# Fitting a nanobody to an acyl carrier protein

The site on this acyl carrier protein from Actinomycetes posed a mixed chemical problem. Its helices and loops placed hydrophobic side chains among aspartates and glutamates, so a binder had to cover greasy surface while accommodating the negative charges beside it. The binder was a nanobody of 120 residues.

Target sequence: MSTEPTEAPARDEVESTVHRLLAEILYVEPEEVDLETGFIDLGLDSILAVEYVAQLKSELGVSETIEELHDLGTPRALVDHILAESAAA

Starting nanobody sequence: QVQLQESGGGLVQAGGSLRLSCAASGSISSFLRMDWDRQAPGKQRELVATILRTGSIKYADSVKGRFTISRDNAKNTVYLQMNSLKPEDTAVYYCNALERLSFRYIEEYWGQGTQVTVSS

Co-folded model of the target and the binder:
């Protein structure tokens, strides 16, 4: 169970990172963010999304584009997408 | 309701400098971002510079290396230092900000604009 992720991060690590970065960028309390609330409803506009995508790349090594982020729509969909891409790699 | 007021515009010769200020009527520490936009006659408004709450800064390509955005939270003010001005920089410059008022409520503020005119 407690193994160092070297290639594929665990779901809880991806969820935690996605959640924390979003809360930091959008200036909300982490406990107020749920993974089902849409990015647009949370206030993640294209300018803020540039920063979010950069932080996701920095911490998780993912290469999501802003268009992909918009299409996914929610933090839950983003987490699922990241995990699916990690498993395929 | 926060109000934004731009100042520091004017007439300047090419190669000159101006410093724009955007003073907020309240605290800016909770703003998600503050921007400078500009609109020249007959053109679409364009983003010039932005500073995020996180400290990240972005510039339009046309102004990189010449313009610098900064903020002073104690004075509730954002600045745009404009150096090496060109006639193409002539426009009305607007301050814009995005503030989270609650979990589900975000407010956008715009200033009235300040004219910058760069003569050749």
């Amino acid at each position: 169970m407690s193994t160092e992720p070297t290639e594929a991060p665990a779901r809880d690590e991806v969820e935690s990172t996605v959640h924390r970065l979003l809360a930091e960028i959008l200036y909300v309390e982490p406990e107020e963010v749920d993974l089902e609330t849409g990015f647009i409803d949370l206030g993640l506009d294209s300018i803020l999304a540039v920063e979010y995508v950069a932080q996701l790349k920095s911490e998780l090594g993912v290469s999501e584009t802003i268009e992909e982020l918009h299409d996914l729509g929610t933090p839950r969909a983003l987490v699922d997408h990241i995990l699916a891409e990690s498993a395929a790699a | 309701q926060v109000q934004l007021q731009e100042s520091g515009g004017g007439l300047v010769q090419a190669g000159g400098s101006l410093r724009l200020s955007c003073a907020a009527s309240g605290s800016i520490s909770s703003f998600l971002r503050m921007d400078w936009d500009r609109q020249a006659p007959g053109k679409q408004r364009e983003l010039v510079a932005t500073i995020l709450r996180t400290g990240s800064i972005k510039y339009a390509d046309s102004v990189k290396g010449r313009f610098t955005i900064s903020r002073d939270n104690a004075k509730n003010t954002v600045y745009l230092q404009m150096n090496s001005l060109k006639p193409e920089d002539t426009a009305v410059y607007y301050c814009n900000a995005l503030e989270r008022l609650s979990f589900r409520y975000i407010e956008e503020y715009w200033g009235q604009g300040t004219q910058v005119t760069v003569s050749s």

All structures and binding changes described here came from a computational model of the interface, and none was measured. Residues are numbered sequentially along each chain, not by an antibody scheme.

In the starting model, the nanobody's CDR1 and CDR2 loops covered target residues Ile25 to Tyr27, Ile47, Leu48 and Glu51, while CDR3 reached the stretches around target Val28 and Leu42. Every substitution was made in the nanobody, and each trial was built on and compared with the baseline, the best design up to that point.

## Trial 1: Position 53

The variant with tyrosine in place of Arg53 in CDR2 was predicted to be a much weaker binder than the baseline. The arginine had rested against target Tyr27, and without it the model found no reliable binding arrangement. Its positive charge or its flexible reach may have suited this acidic surface.

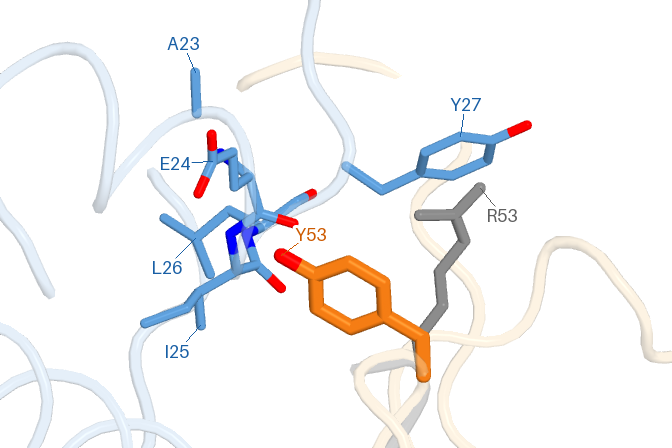
Tyrosine in place of Arg53, overlaid on the earlier pose near target Glu24 and Tyr27, with the old side chain gray, the new one orange and target residues blue. Only one of the repeated predictions is pictured each time, with dashes for its possible hydrogen bonds; the text goes by what most predictions agree on, which may be fewer bonds.

## Trial 2: Position 33

Against the baseline, phenylalanine in place of Arg33 in CDR1 lost heavily on predicted binding. The arginine had formed a salt bridge with target Asp45 while lying against Ile47 and Leu48. A phenyl ring offers hydrophobic surface but no charge, which may explain why no dependable pose emerged.

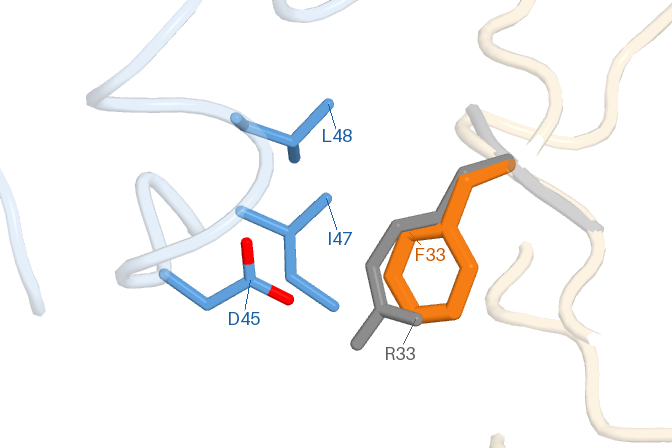
Phenylalanine in place of Arg33, overlaid on the earlier pose beside target Asp45, Ile47 and Leu48.

## Trial 3: Positions 33, 53 and 103

Incorporating tyrosine in place of Arg33, asparagine in place of Arg53 and histidine in place of Phe103 was predicted to reduce affinity sharply. Both arginines were gone, along with the CDR3 phenyl ring that had touched target Val28, Glu32, Val33 and Leu42. The pose became uncertain, and the loss could not be assigned to one substitution.

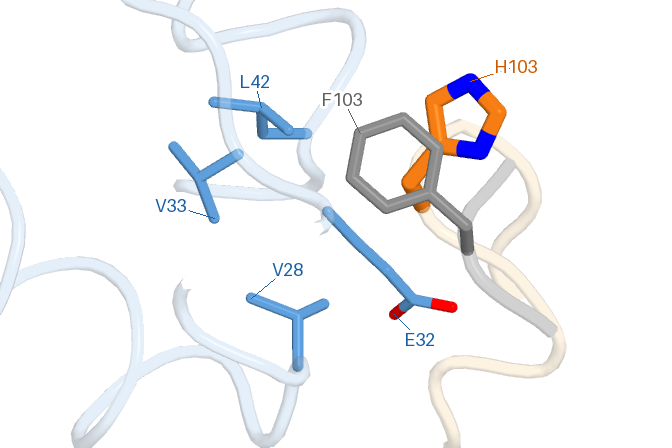
Histidine in place of Phe103, overlaid on the earlier pose near target Val28, Glu32, Val33 and Leu42.

## Trial 4: Position 50

With isoleucine in place of Thr50 in CDR2, the nanobody was a weaker predicted binder than the baseline. Threonine had only grazed target Ile47, whereas isoleucine packed against it. The added hydrophobic contact looked favorable and did not explain the result.

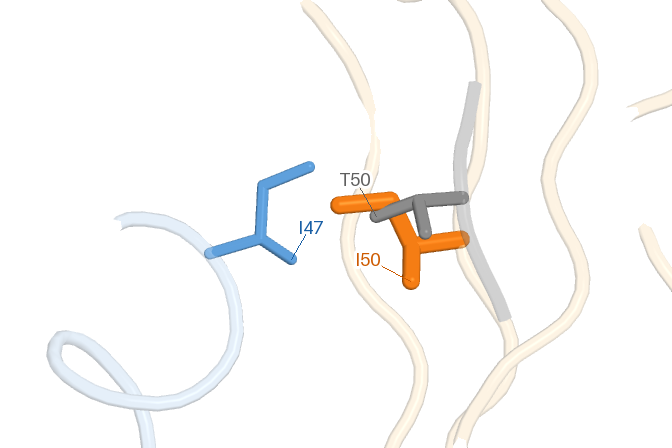
Isoleucine in place of Thr50, beside target Ile47.

## Trial 5: Position 32

Isoleucine in place of Leu32 in CDR1 lost to the baseline on predicted binding. The leucine had fitted against target Leu26, Tyr27 and Leu48, but its isomer gave no trustworthy pose. Because isoleucine branches closer to the backbone, shape probably mattered here as well as hydrophobicity.

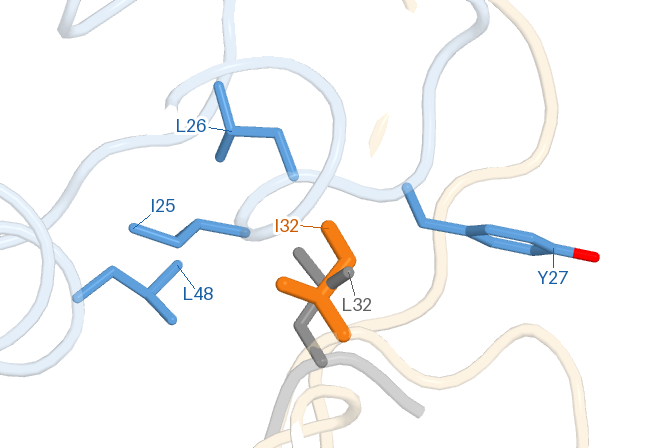
Isoleucine in place of Leu32, near target Leu26, Tyr27 and Leu48.

## Trial 6: Position 58

Introducing arginine in place of Lys58 in CDR2 was predicted to boost affinity. Lysine had scarcely reached target Val50 and Glu51. Arginine lay against the valine and formed a salt bridge with the glutamate, which the nanobody's Ser56 now also pressed against. The longer side chain and broad guanidinium group probably brought the same charge within better reach. This variant became the baseline.

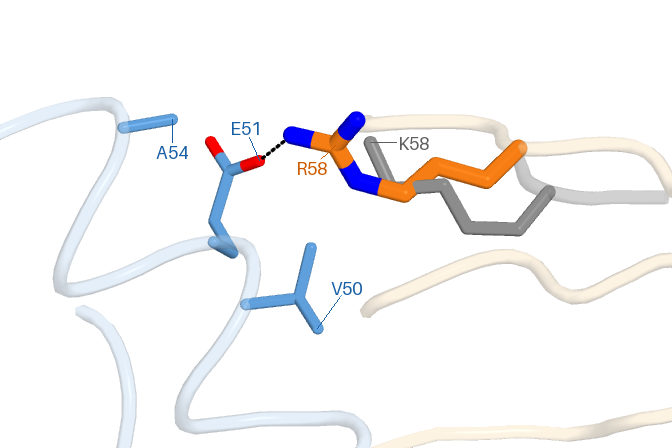
Arginine in place of Lys58, near target Val50, Glu51 and Ala54.

## Trial 7: Position 35

The variant carrying tyrosine in place of Asp35 in CDR1 was computed to be a far weaker binder than the baseline. Aspartate had only brushed target Ile47, and tyrosine left the complex without a well-defined pose. The bulky ring may have crowded the interface or disturbed the nanobody itself.

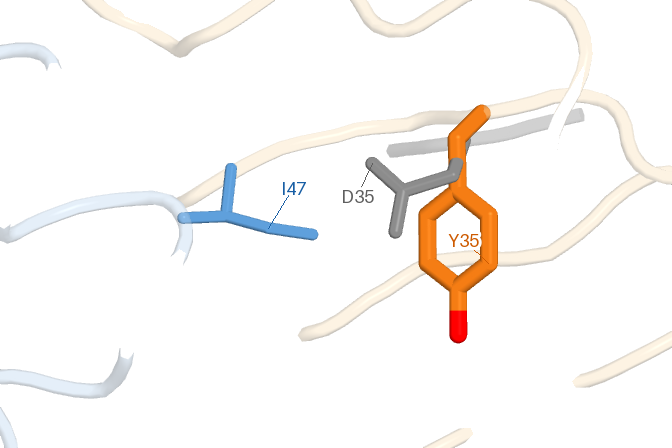
Tyrosine in place of Asp35, beside target Ile47.

## Trial 8: Positions 29, 35 and 52

Together, glycine in place of Ser29, lysine in place of Asp35 and asparagine in place of Leu52 lost badly on modelled binding. The nanobody adopted a different pose. Position 29 skimmed target Ile47 instead of Tyr27, and position 35 kept no lasting contact. Leu52 in CDR2 had packed against target Leu48 and Glu51, whereas asparagine hydrogen-bonded to target Glu32. Losing that leucine may have contributed, but its effect was not isolated.

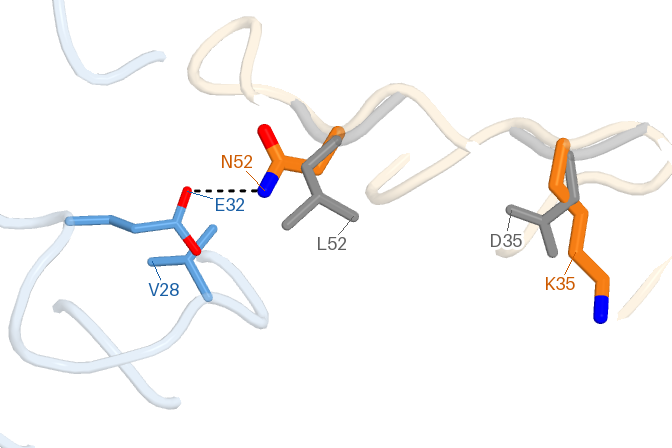
Asparagine in place of Leu52 and lysine in place of Asp35, with the old binder overlaid on the new pose near target Val28 and Glu32.

## Trial 9: Positions 52, 53 and 54

Incorporating tyrosines in place of Leu52 and Arg53, with aspartate in place of Thr54, was expected to reduce affinity greatly. The original CDR2 residues had touched target Leu48, Glu51, Tyr27 and Ile25, and the variant had no reliable pose. Tyr53 had already been damaging alone, so little could be concluded about its companions.

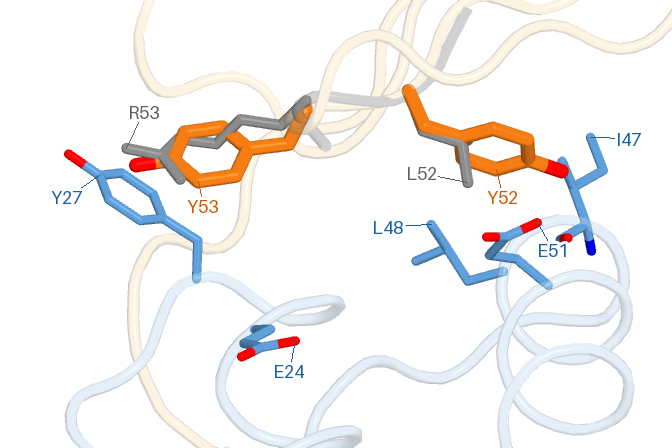
Tyrosines in place of Leu52 and Arg53, overlaid on the earlier pose near target Tyr27, Leu48 and Glu51.

## Trial 10: Position 104

The variant with threonine in place of Arg104 in CDR3 was a weaker predicted binder than the baseline. Neither residue held a steady contact with the target, but the nanobody's Arg33 lost touch with target Leu48, and its Ser56 no longer packed against Glu51. The effect was presumably indirect, through loop shape or reduced attraction to an acidic partner.

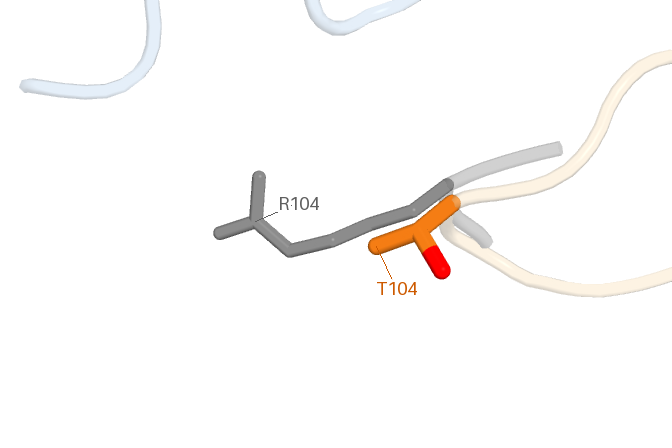
Threonine in place of Arg104, with no target residue close enough to be drawn.

## Trial 11: Position 54

Against the baseline, valine in place of Thr54 in CDR2 won on predicted binding. Exchanging a hydroxyl for a methyl group moved this residue's contact from target Ile25 to Glu51, while the nanobody's Ser56 stopped packing against that glutamate. Valine may have suited the hydrocarbon part of the glutamate, though this exchange of contacts did not clearly explain the gain. The substitution joined Arg58 in the baseline.

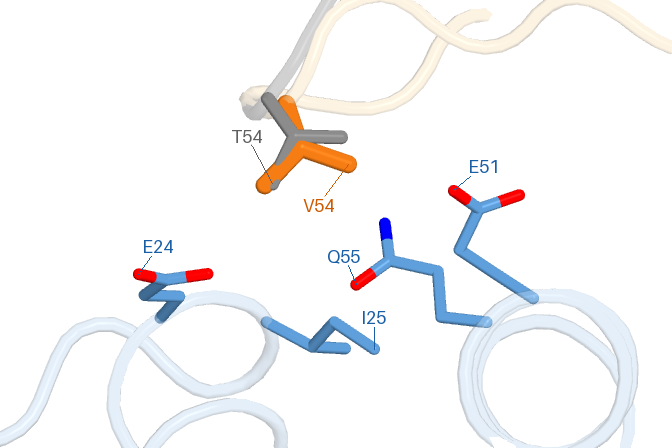
Valine in place of Thr54, near target Ile25 and Glu51.

## Trial 12: Positions 56, 103 and 105

Introducing threonine in place of Ser56, tyrosine in place of Phe103 and histidine in place of Tyr105 was predicted to raise affinity. In CDR2, Thr56 kept the hydrogen bond to target Glu51 and added packing against it. In CDR3, Tyr103 retained the ring's contacts with target Val28, Glu32 and Leu42, reached Val33, and hydrogen-bonded to the backbone of Glu32 and Asp34. Position 105 stayed clear of the target, while neighboring Arg104 gained a hydrogen bond to target Thr37.

The added methyl and hydroxyl groups offered plausible explanations, but neither was tested alone. All three substitutions entered the baseline.

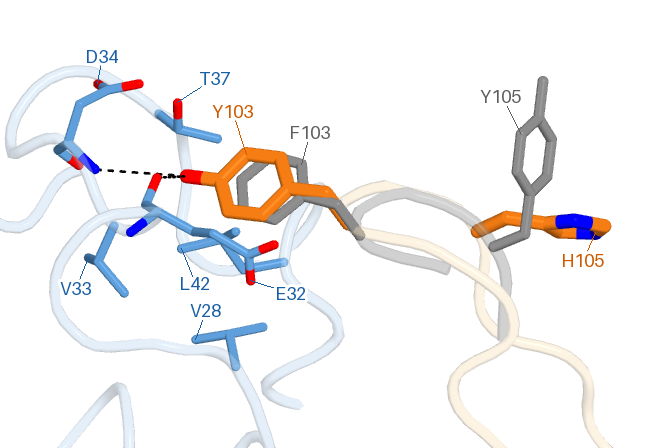
Tyrosine in place of Phe103 and histidine in place of Tyr105, near target Val28, Glu32, Asp34 and Leu42.

## Trial 13: Position 53

With isoleucine in place of Arg53, the nanobody was modelled as a weaker binder than the baseline. Isoleucine still lay against target Tyr27. The nanobody's Val54 gained contacts with target Glu24 and Ile25, while its Thr50 lost contact with Ile47. Covering the tyrosine was apparently only part of the arginine's contribution.

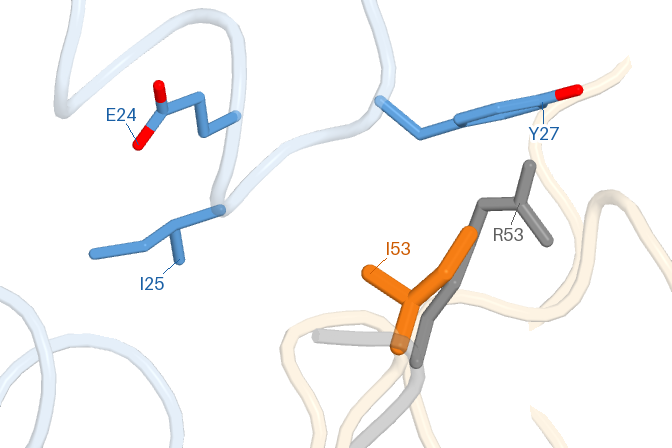
Isoleucine in place of Arg53, near target Glu24, Ile25 and Tyr27.

## Trial 14: Positions 52, 98 and 104

Phenylalanine in place of Leu52, tyrosine in place of Leu98 and glutamate in place of Arg104 together lost by a wide margin on predicted binding. Leu52 had met target Leu48 and Glu51, Leu98 in CDR3 had grazed Gly43, Asp45 and Leu48, and Arg104 had bonded to Thr37. No convincing pose remained. Extra bulk, the charge reversal or both could have been responsible.

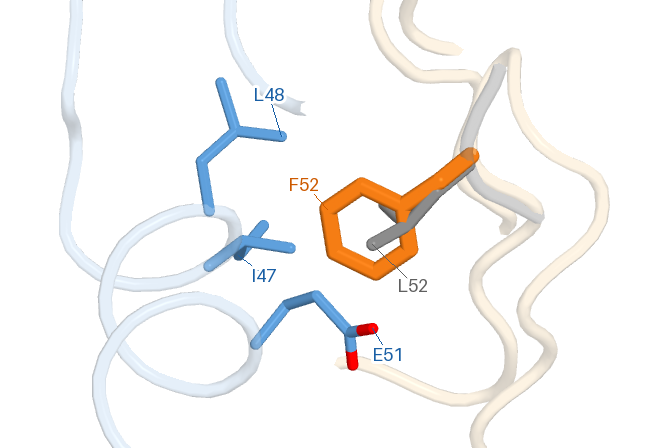
Phenylalanine in place of Leu52, overlaid on the earlier pose near target Ile47, Leu48 and Glu51.

## Trial 15: Position 104

Incorporating threonine in place of Arg104, this time in the current baseline, was predicted to reduce affinity severely. The arginine now had a hydrogen bond to target Thr37 to lose, and the variant could not be placed with confidence. That bond may explain why the same substitution cost more than in trial 10.

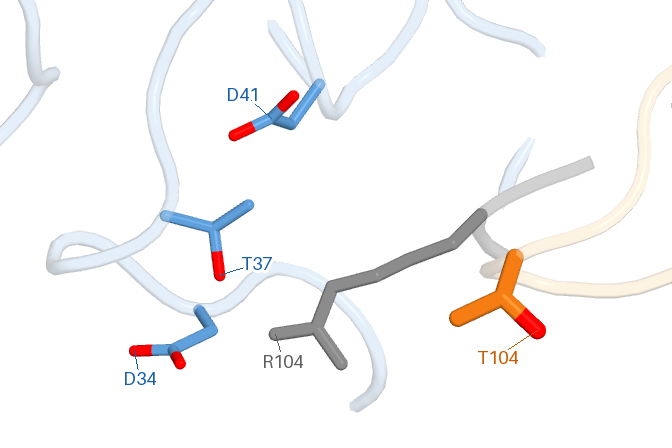
Threonine in place of Arg104, near target Asp34, Thr37 and Asp41.

## Trial 16: Positions 32, 33 and 52

The variant with prolines in place of Leu32 and Leu52 and leucine in place of Arg33 was a much weaker predicted binder than the baseline. All three original residues had touched target Leu48, and the arginine had paired with Asp45. The model settled on no clear pose. Lost packing, lost charge and proline's backbone constraints could not be separated.

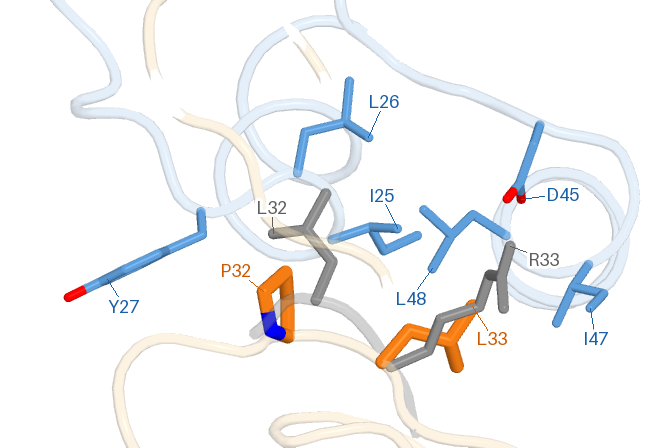
Leucine in place of Arg33 and proline in place of Leu32, overlaid on the earlier pose near target Tyr27, Asp45 and Leu48.

## Trial 17: Position 53

Against the baseline, valine in place of Arg53 lost heavily on computed binding. Valine still touched target Tyr27, and the nanobody's Val54 reached Glu24. However, its Leu32 and Arg33 parted from target Leu48, and its Thr50 from Ile47. Since tyrosine and isoleucine had also fared worse, arginine's charge or flexible length probably helped seat the wider interface.

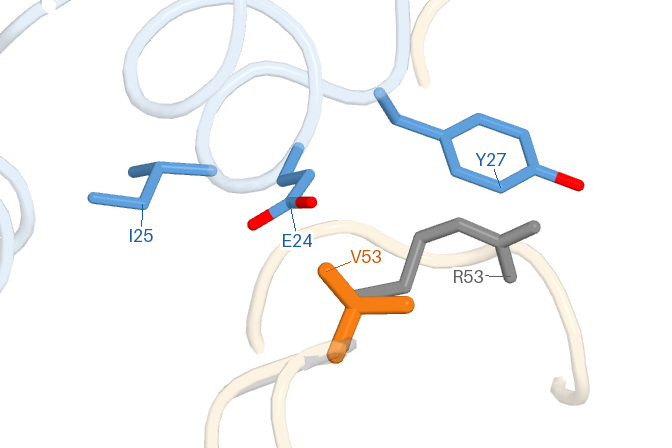
Valine in place of Arg53, near target Glu24, Ile25 and Tyr27.

## What this target asked of a binder

The best design was the one from trial 12, carrying Val54, Thr56, Arg58, Tyr103 and His105. It was predicted to bind far better than the starting nanobody, although its modelled interface was only moderately certain.

Final nanobody sequence: QVQLQESGGGLVQAGGSLRLSCAASGSISSFLRMDWDRQAPGKQRELVATILRVGTIRYADSVKGRFTISRDNAKNTVYLQMNSLKPEDTAVYYCNALERLSYRHIEEYWGQGTQVTVSS

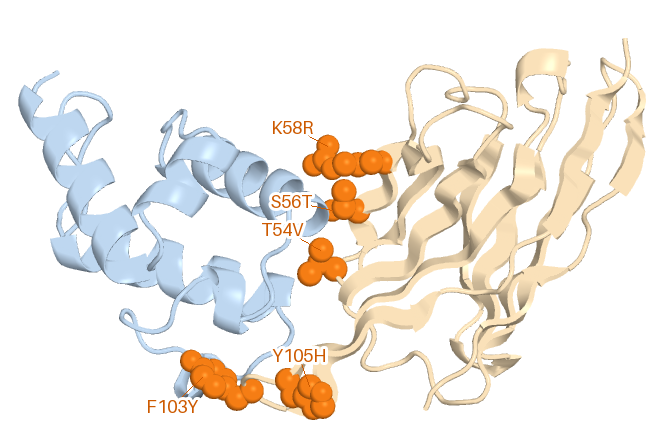
The final complex, with the target pale blue, the nanobody pale orange and the side chains that differ from the start shown as orange spheres.

The predictions favored arginine at four nanobody positions: 33 and 58 for salt bridges to target Asp45 and Glu51, 53 against Tyr27, and 104 near Thr37. The nanobody's Arg100 hydrogen-bonded to the backbone of target Leu26 and Leu42 but was never varied.

For the hydrophobic patch around target Leu48, they favored leucine at nanobody position 32 and were consistent with keeping Leu52, which was changed only in combinations. They also favored valine at 54 and, as part of a group, threonine at 56 against target Glu51 and tyrosine at 103, whose ring and hydroxyl could serve both nonpolar side chains and exposed backbone.

The changes to avoid, by these predictions, were neutral replacements for Arg33, Arg53 or Arg104, isoleucine at 32 or 50, and a bulky ring at 35. The modelled gains came from conservative substitutions that refined the fit while preserving the nanobody's positive charges.